Fitting a helical minibinder to a CheW-like domain

The site on this CheW-like domain-containing protein from Myxococcota posed a mixed chemical problem. Nonpolar side chains from strands, loops and a helix lay among charged residues and exposed backbone groups, so a binder had to cover a greasy surface while accommodating its polar neighbours.

The target sequence was: MPELRNVIVFAIGAARYAVELRWVREVVTLGFVTAVPTAPPALGGVCNLHGTILPVLDVAALLDLPAGPPARQGDGALVIEADGIICGLRVDQVDHVATLPGLGDGTSGAVVDTAGRPLTLLEPQRLLRRATELVGTAMGPVGA

The starting design was a two-helix minibinder of 63 residues: MSKKEELKKIWKELKEFFKKLKENFKKDSKEEGGDSKESEKVIKNMEENQKKYEKYFKKQLKQ

Predicted complex (target, then binder):
Amino acid sequence: MPELRNVIVFAIGAARYAVELRWVREVVTLGFVTAVPTAPPALGGVCNLHGTILPVLDVAALLDLPAGPPARQGDGALVIEADGIICGLRVDQVDHVATLPGLGDGTSGAVVDTAGRPLTLLEPQRLLRRATELVGTAMGPVGA
Amino acid sequence: MSKKEELKKIWKELKEFFKKLKENFKKDSKEEGGDSKESEKVIKNMEENQKKYEKYFKKQLKQ
């Protein structure tokens, strides 16, 4: 039986990515983002979302893609929960929800949507492991 | 909420976030059979970076 997976599709640059909805608590537009000076680029800051304080991770940085501007108010983000961690994933643009048939459990990487367009399916646990590695190996931006 | 109260909550949540990242990383490394040299380096550097974040937030809370 093909396994149907609901995903949220988003863009970083010209490329398309997706995360399964089972990991996504909500899609938001960021309010004020408090920067954490000396943090690595992947930790864009902290935001207050409906009274809850959440770290905001920059997905482009987690994927070693060209850095954009720091996370700021008005940016789109996915609030995810995985491995007991709740955080925001900042992206360039949230596109839509889609259903991807024929994906096995644990599928990640290059897939195609129902229109034959390519996208990259991301697993939040791998993103969080990458965040740990960047915090544990990268020093932060050079002072001024 | 005052700026000091907000900064306290931010630091509290960041500490918890880093704690969970570290715990999950250690757990995953153990289950994968221990890629121990790189894993230990990541944890050590993460702890060093947390000291810098703590110093920053403590300084901001004293202003």

All structures and binding outcomes described here were predicted by computation, not measured. The binder's first helix ran from target I53 past I85 to T132, while its second ran back from target T132 toward P37. Each trial was made on, and compared with, the best design so far, called the reference.

Trial 1 tested K9M in the first helix, and the predicted verdict was a gain. The lysine had rested against target I53 and hydrogen-bonded to the backbone of target G51, whereas methionine only grazed I53. These diminished contacts did not explain the gain, although an uncharged side chain may have been easier to accommodate beside isoleucine. K9M was carried forward.

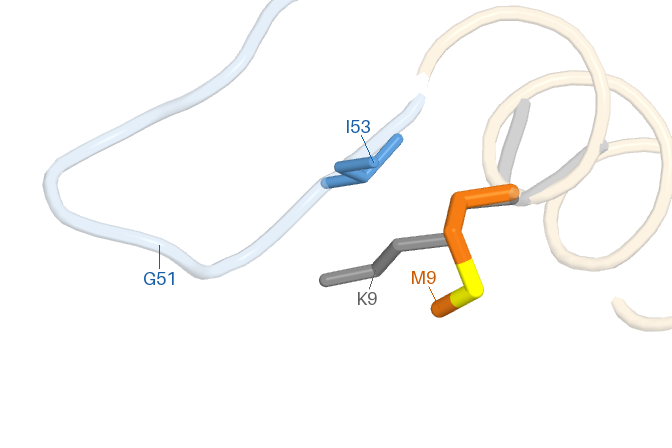
K9M is shown near target G51 and I53, with the old side chain gray, the new one orange and target residues blue. These views use one predicted model apiece and draw its polar contacts as dashes; a bond that most other predictions lack is treated as absent in the text.

In trial 2, the computed binding call for E6Y/N49F was no change. Binder Y6 gained a hydrogen bond to target T34 and contact with I53. On the second helix, F49 exchanged hydrogen bonds to the target backbone for packing against T38, A39, P40 and V135. Opposing effects may have cancelled, and neither replacement was kept.

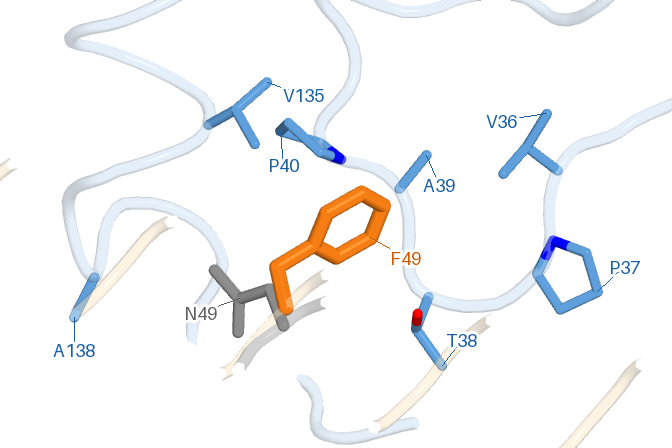
N49F is shown with target V36 through P40, V135 and A138.

In trial 3, E6Y/V42I seemed to enhance predicted affinity. Where glutamate had only brushed target N48, tyrosine lay against both N48 and I53. In the second helix, isoleucine kept valine's contact with target T132 and extended it to E133. Both plausibly covered more surface, but neither could be credited alone. The pair entered the reference.

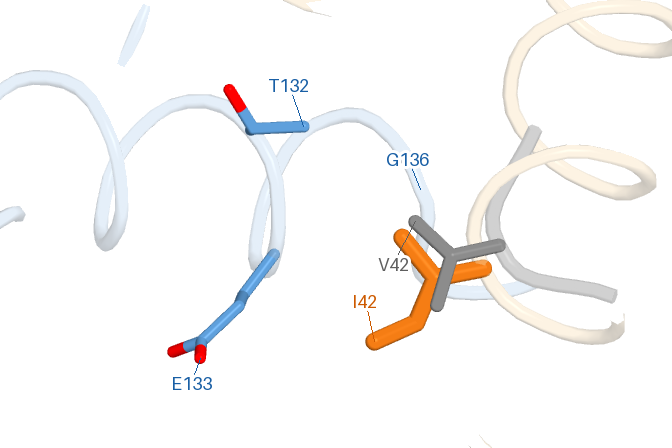
V42I is shown beside target T132, E133 and G136.

Trial 4 tested I42H, and the verdict was a large predicted loss. Isoleucine had fitted against T132 and E133 on the target helix, while histidine only skimmed E133, G136 and T137. A flat, polar ring apparently could not reproduce the fit of a branched hydrocarbon, so I42 stayed.

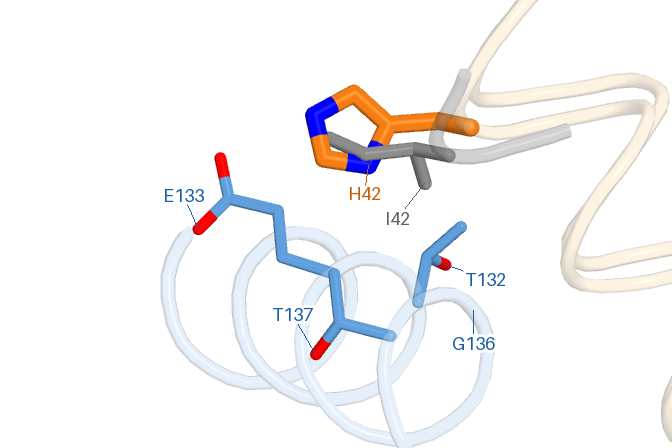
I42H is shown with target T132, E133, G136 and T137.

In trial 5, the computed call for F17Y was a large loss. The phenylalanine, midway along the first helix, had sat among target P55, L57 and I85. With tyrosine, the binder could not be placed reliably, leaving no new contacts to interpret. The added hydroxyl probably lacked room or a hydrogen-bonding partner in this nonpolar patch. F17 was retained.

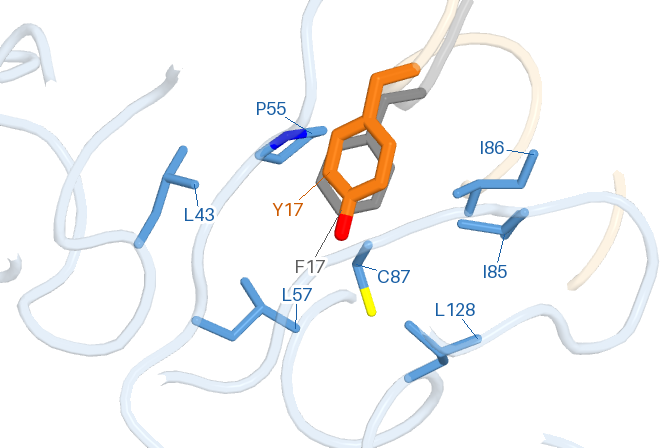
F17Y is shown among target residues including P55, L57 and I85.

In trial 6, M9A/E13D appeared to diminish predicted affinity sharply. Both original side chains had leaned on target I53. Aspartate still did so, but alanine scarcely reached it, and binder L21 lost contact with target I85. Reduced cover over I53, or aspartate's poor helix-forming tendency, could have been responsible. The pair was discarded.

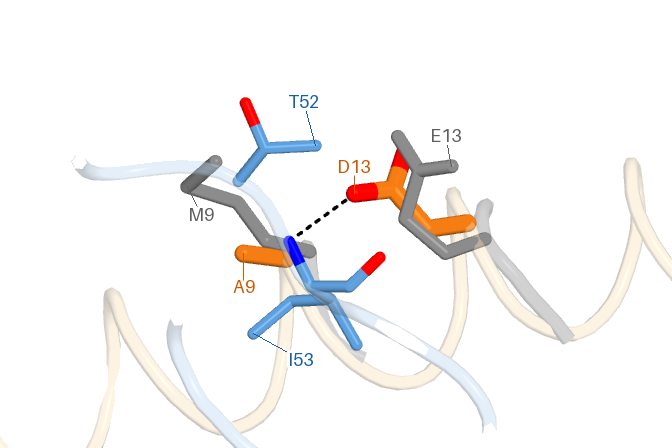
M9A/E13D is shown beside target T52 and I53.

Trial 7 examined I42Q and returned a large predicted loss. Glutamine made no lasting contact where isoleucine had met target T132 and E133, and binder F25 slipped off target R129. Together with the histidine result, this suggested that position 42 needed a nonpolar side chain, even beside polar target residues. The reference stood.

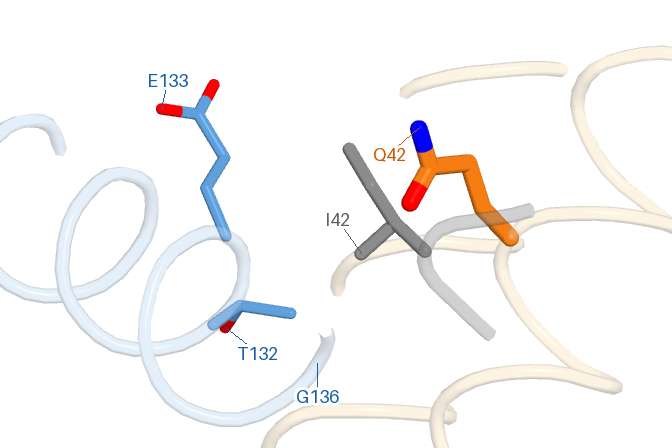
I42Q is shown with target T132, E133 and G136.

In trial 8, the modelled binding call for M46Y/N49Y was no change. Binder Y46 preserved methionine's contacts with target T132 and V135, though not G136. Binder Y49 lay against target T38, P40 and V135 but gave up asparagine's backbone hydrogen bonds. The rings seemed merely to trade one set of interactions for another, and were not adopted.

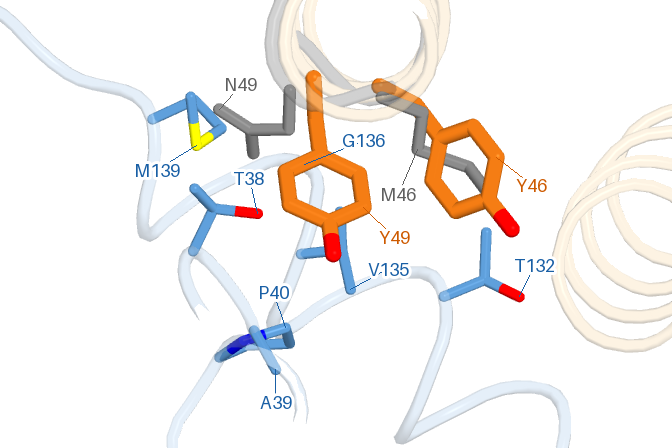
M46Y/N49Y is shown with target residues including T38, P40, T132 and V135.

In trial 9, N45G seemed to enhance computed affinity. This second-helix asparagine had hydrogen-bonded to the backbone of target G136, whereas glycine made only glancing contact with V135 and G136. Elsewhere, binder F25 reached target E133, binder F57 regained target V36, and binder N49 switched a hydrogen bond from target T137 to A138. Glycine usually destabilizes helices, but removing the side chain may have let the surfaces settle together. N45G was kept.

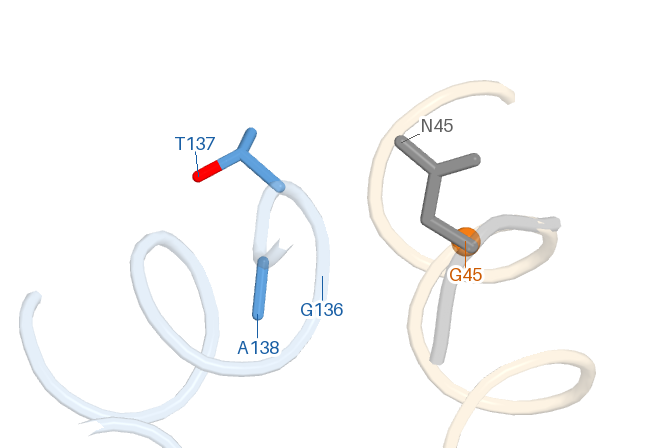
N45G is shown opposite target G136, T137 and A138.

Trial 10 tested N49F alone, and the predicted verdict was a loss. The ring touched target V36, A39, L43 and V135, but the hydrogen bonds to the V135 and A138 backbone vanished. Binder Y53 and F57 also lost packing. In this setting, added nonpolar contact apparently did not repay what it displaced, so N49 remained.

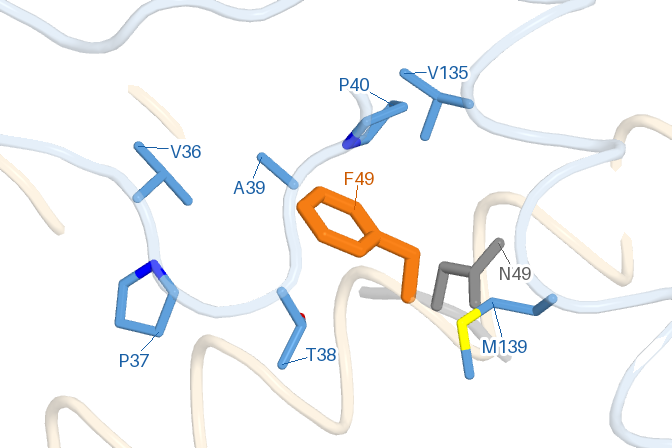
N49F is shown with target V36 through P40, V135 and M139.

In trial 11, the computed call for K27R was neutral. The first-helix lysine had lacked a consistent partner, while arginine formed a salt bridge with target D83. Exposed charge pairs often contribute little because water already solvates them well, which may have applied here. The replacement was set aside.

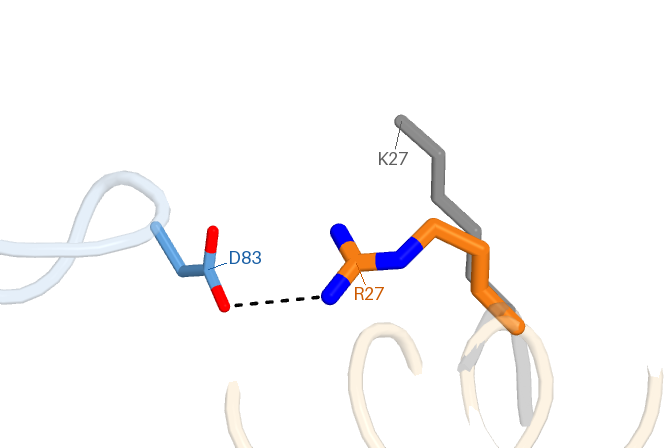
K27R is shown with target D83.

In trial 12, E13A/G34F/E48K appeared to enhance predicted affinity. Binder A13 kept the contact with target I53 while shedding a charge. In the binder's loop, F34 settled against target R129, where glycine had made no steady contact, and binder D28 also met R129. Binder position 48 stayed unengaged. Aromatic packing on arginine and alanine's preference for helices were both plausible contributors, but their effects were not separated. All three replacements were carried forward.

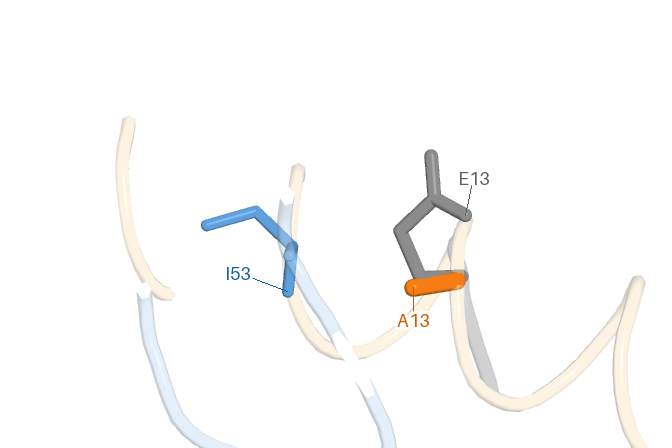
E13A is shown beside target I53.

Trial 13 tested K27R on the updated reference, and the predicted verdict was neutral. Arginine again bridged to target D83 where lysine had been unpaired, while binder F18 lost contact with target V135. The repetition suggested that this salt bridge offered little net benefit, and K27 stayed.

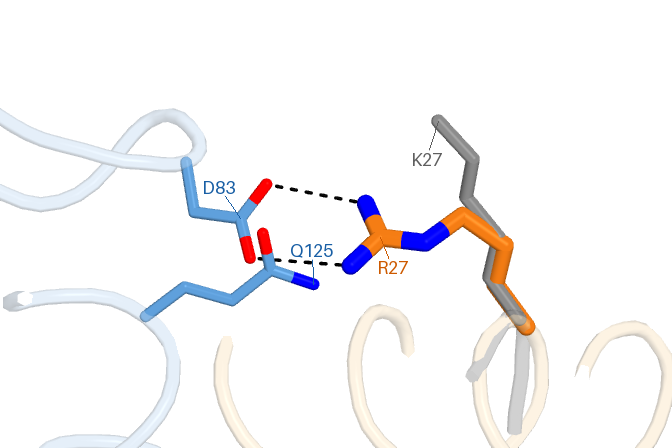
K27R is shown with target D83 and Q125.

In trial 14, the modelled call for F25Y was no change. Either ring, late in the first helix, rested against target R129 and T132. These polar neighbours presumably accommodated a hydroxyl more readily than the hydrocarbons around binder F17 had. The reference kept phenylalanine.

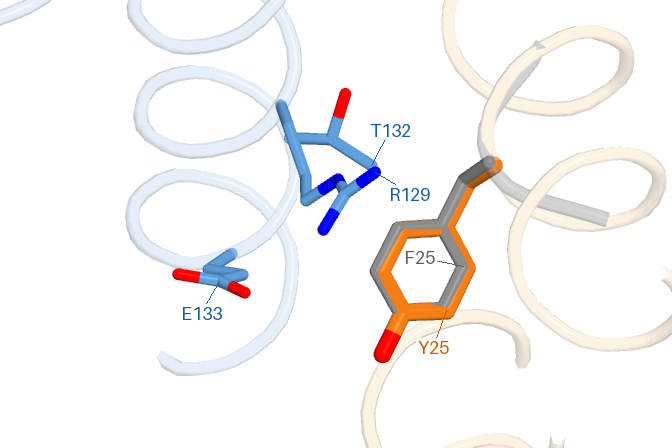
F25Y is shown beside target R129, T132 and E133.

In trial 15, F17L/F18E/F57L seemed to diminish computed affinity greatly. Leucine at binder position 17 touched target L43, P55 and I85 but no longer reached target L57. Binder E18 lost the ring's contact with target L43 and only grazed V135, while the leucine at binder position 57 let go of target V36. Smaller side chains and a charge beside nonpolar surface were likely causes, though their shares were unknown. None was kept.

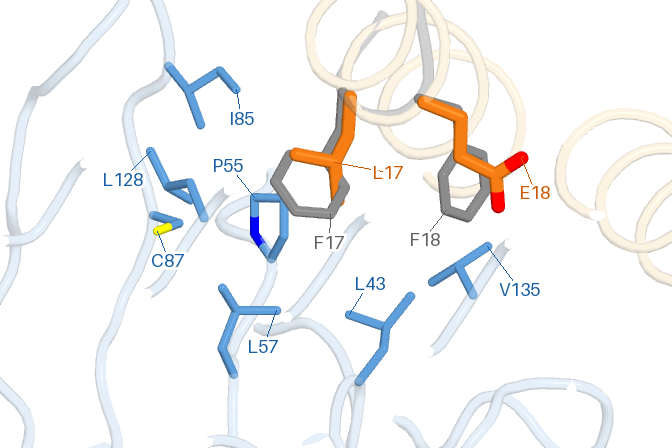
F17L/F18E is shown among target residues including L43, P55, L57, I85 and V135.

Trial 16 examined M1P/K52Q and returned a predicted loss. Neither residue at the binder's first position engaged the target. In the second helix, lysine's hydrogen bond to the backbone of target M139 gave way to glutamine's contact with G140 and P141, and binder Y6 and F57 lost packing. These changes may have mattered, although an effect of proline could not be excluded. The pair was dropped.

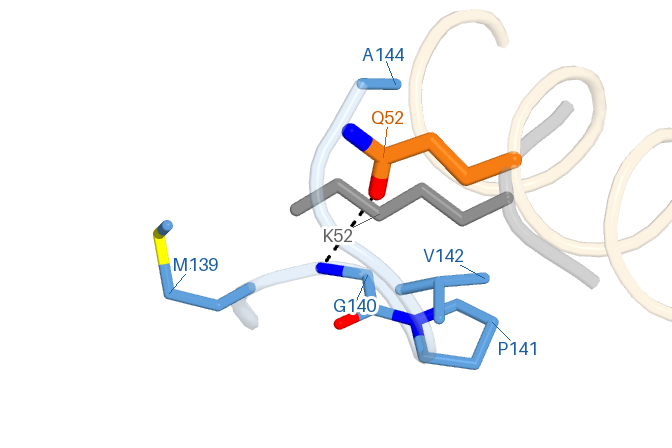
K52Q is shown with target M139 through V142 and A144.

In trial 17, the computed binding call for M46V/N49F/K52Q was no change. Valine retained only target V135 among methionine's partners. Binder positions 49 and 52 lost their backbone hydrogen bonds, but F49 spread over target T38, A39, P40, L43 and V135, and Q52 touched target M139. Since N49F alone had been unfavorable, a smaller neighbour at position 46 may have helped the ring fit. The reference was unchanged.

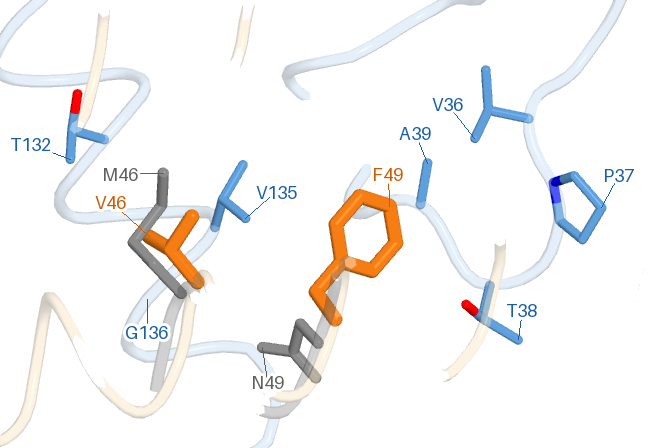
M46V/N49F is shown with target V36 through A39, T132, V135 and G136.

In trial 18, K20R seemed to leave predicted affinity intact. Arginine preserved this first-helix position's contact with target I85 but lost lysine's packing and backbone hydrogen bond at target G84. That bond therefore appeared dispensable, although the replacement brought no advantage and was not retained.

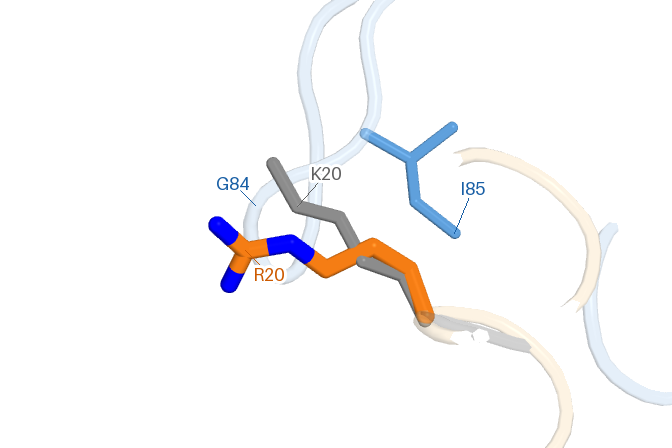
K20R is shown beside target G84 and I85.

Trial 19 tested F25Y/K52F/Y53N, and the predicted verdict was neutral. Binder Y25 still met target R129 and T132, and F52 traded a hydrogen bond for packing against target P37 and M139. Binder N53 gave up tyrosine's contacts with target V36 and A39, and binder N49 lost its backbone bonds. The new ring at position 52 may have offset these losses. The reference stood.

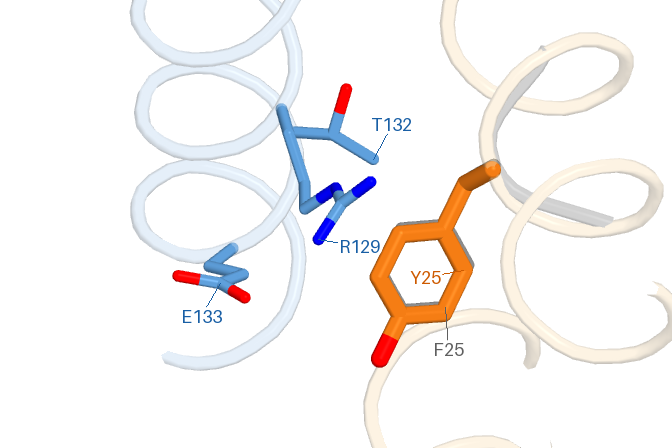
F25Y is shown with target R129, T132 and E133.

The best design was therefore the one reached in trial 12, carrying E6Y/K9M/E13A/G34F/V42I/N45G/E48K. It was predicted to bind far better than the starting design, with a confidently modelled interface. Its sequence was: MSKKEYLKMIWKALKEFFKKLKENFKKDSKEEGFDSKESEKIIKGMEKNQKKYEKYFKKQLKQ

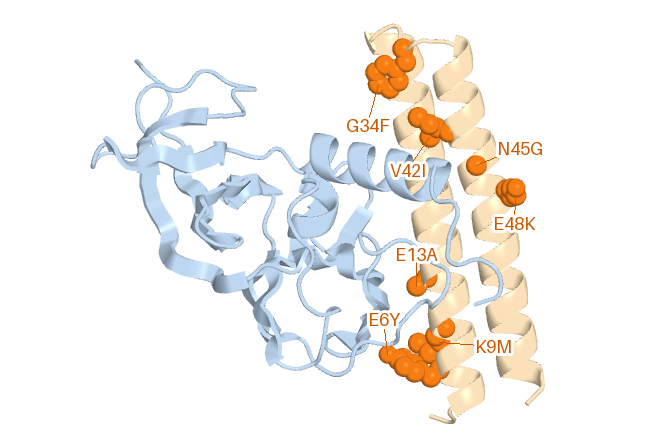
The whole final complex is shown with the target pale blue, the binder pale orange and the side chains that differ from the start as orange spheres.

Overall, the predictions favored a nonpolar core on the binder's first helix, with F17 against target P55, L57 and I85, flanked by binder L14, F18 and L21. Around target I53, the preferred set was the binder's uncharged Y6, M9 and A13. Target R129 was met by the rings of binder F25 and F34 and by salt bridges from D28 and E32, although those acids were never varied. On the second helix, the predictions favored a branched hydrocarbon at position 42, glycine at 45, and hydrogen-bond donors at 49 and 52 facing the target backbone, with aromatic alternatives at those last two positions only breaking even in combinations.

The predictions disfavored a hydroxyl on the ring of binder F17, polar side chains at position 42, N49F alone, and the combinations M9A/E13D, F17L/F18E/F57L and M1P/K52Q. Tyrosine at binder position 25 and arginine at 20 or 27 were tolerated without any expected gain in affinity.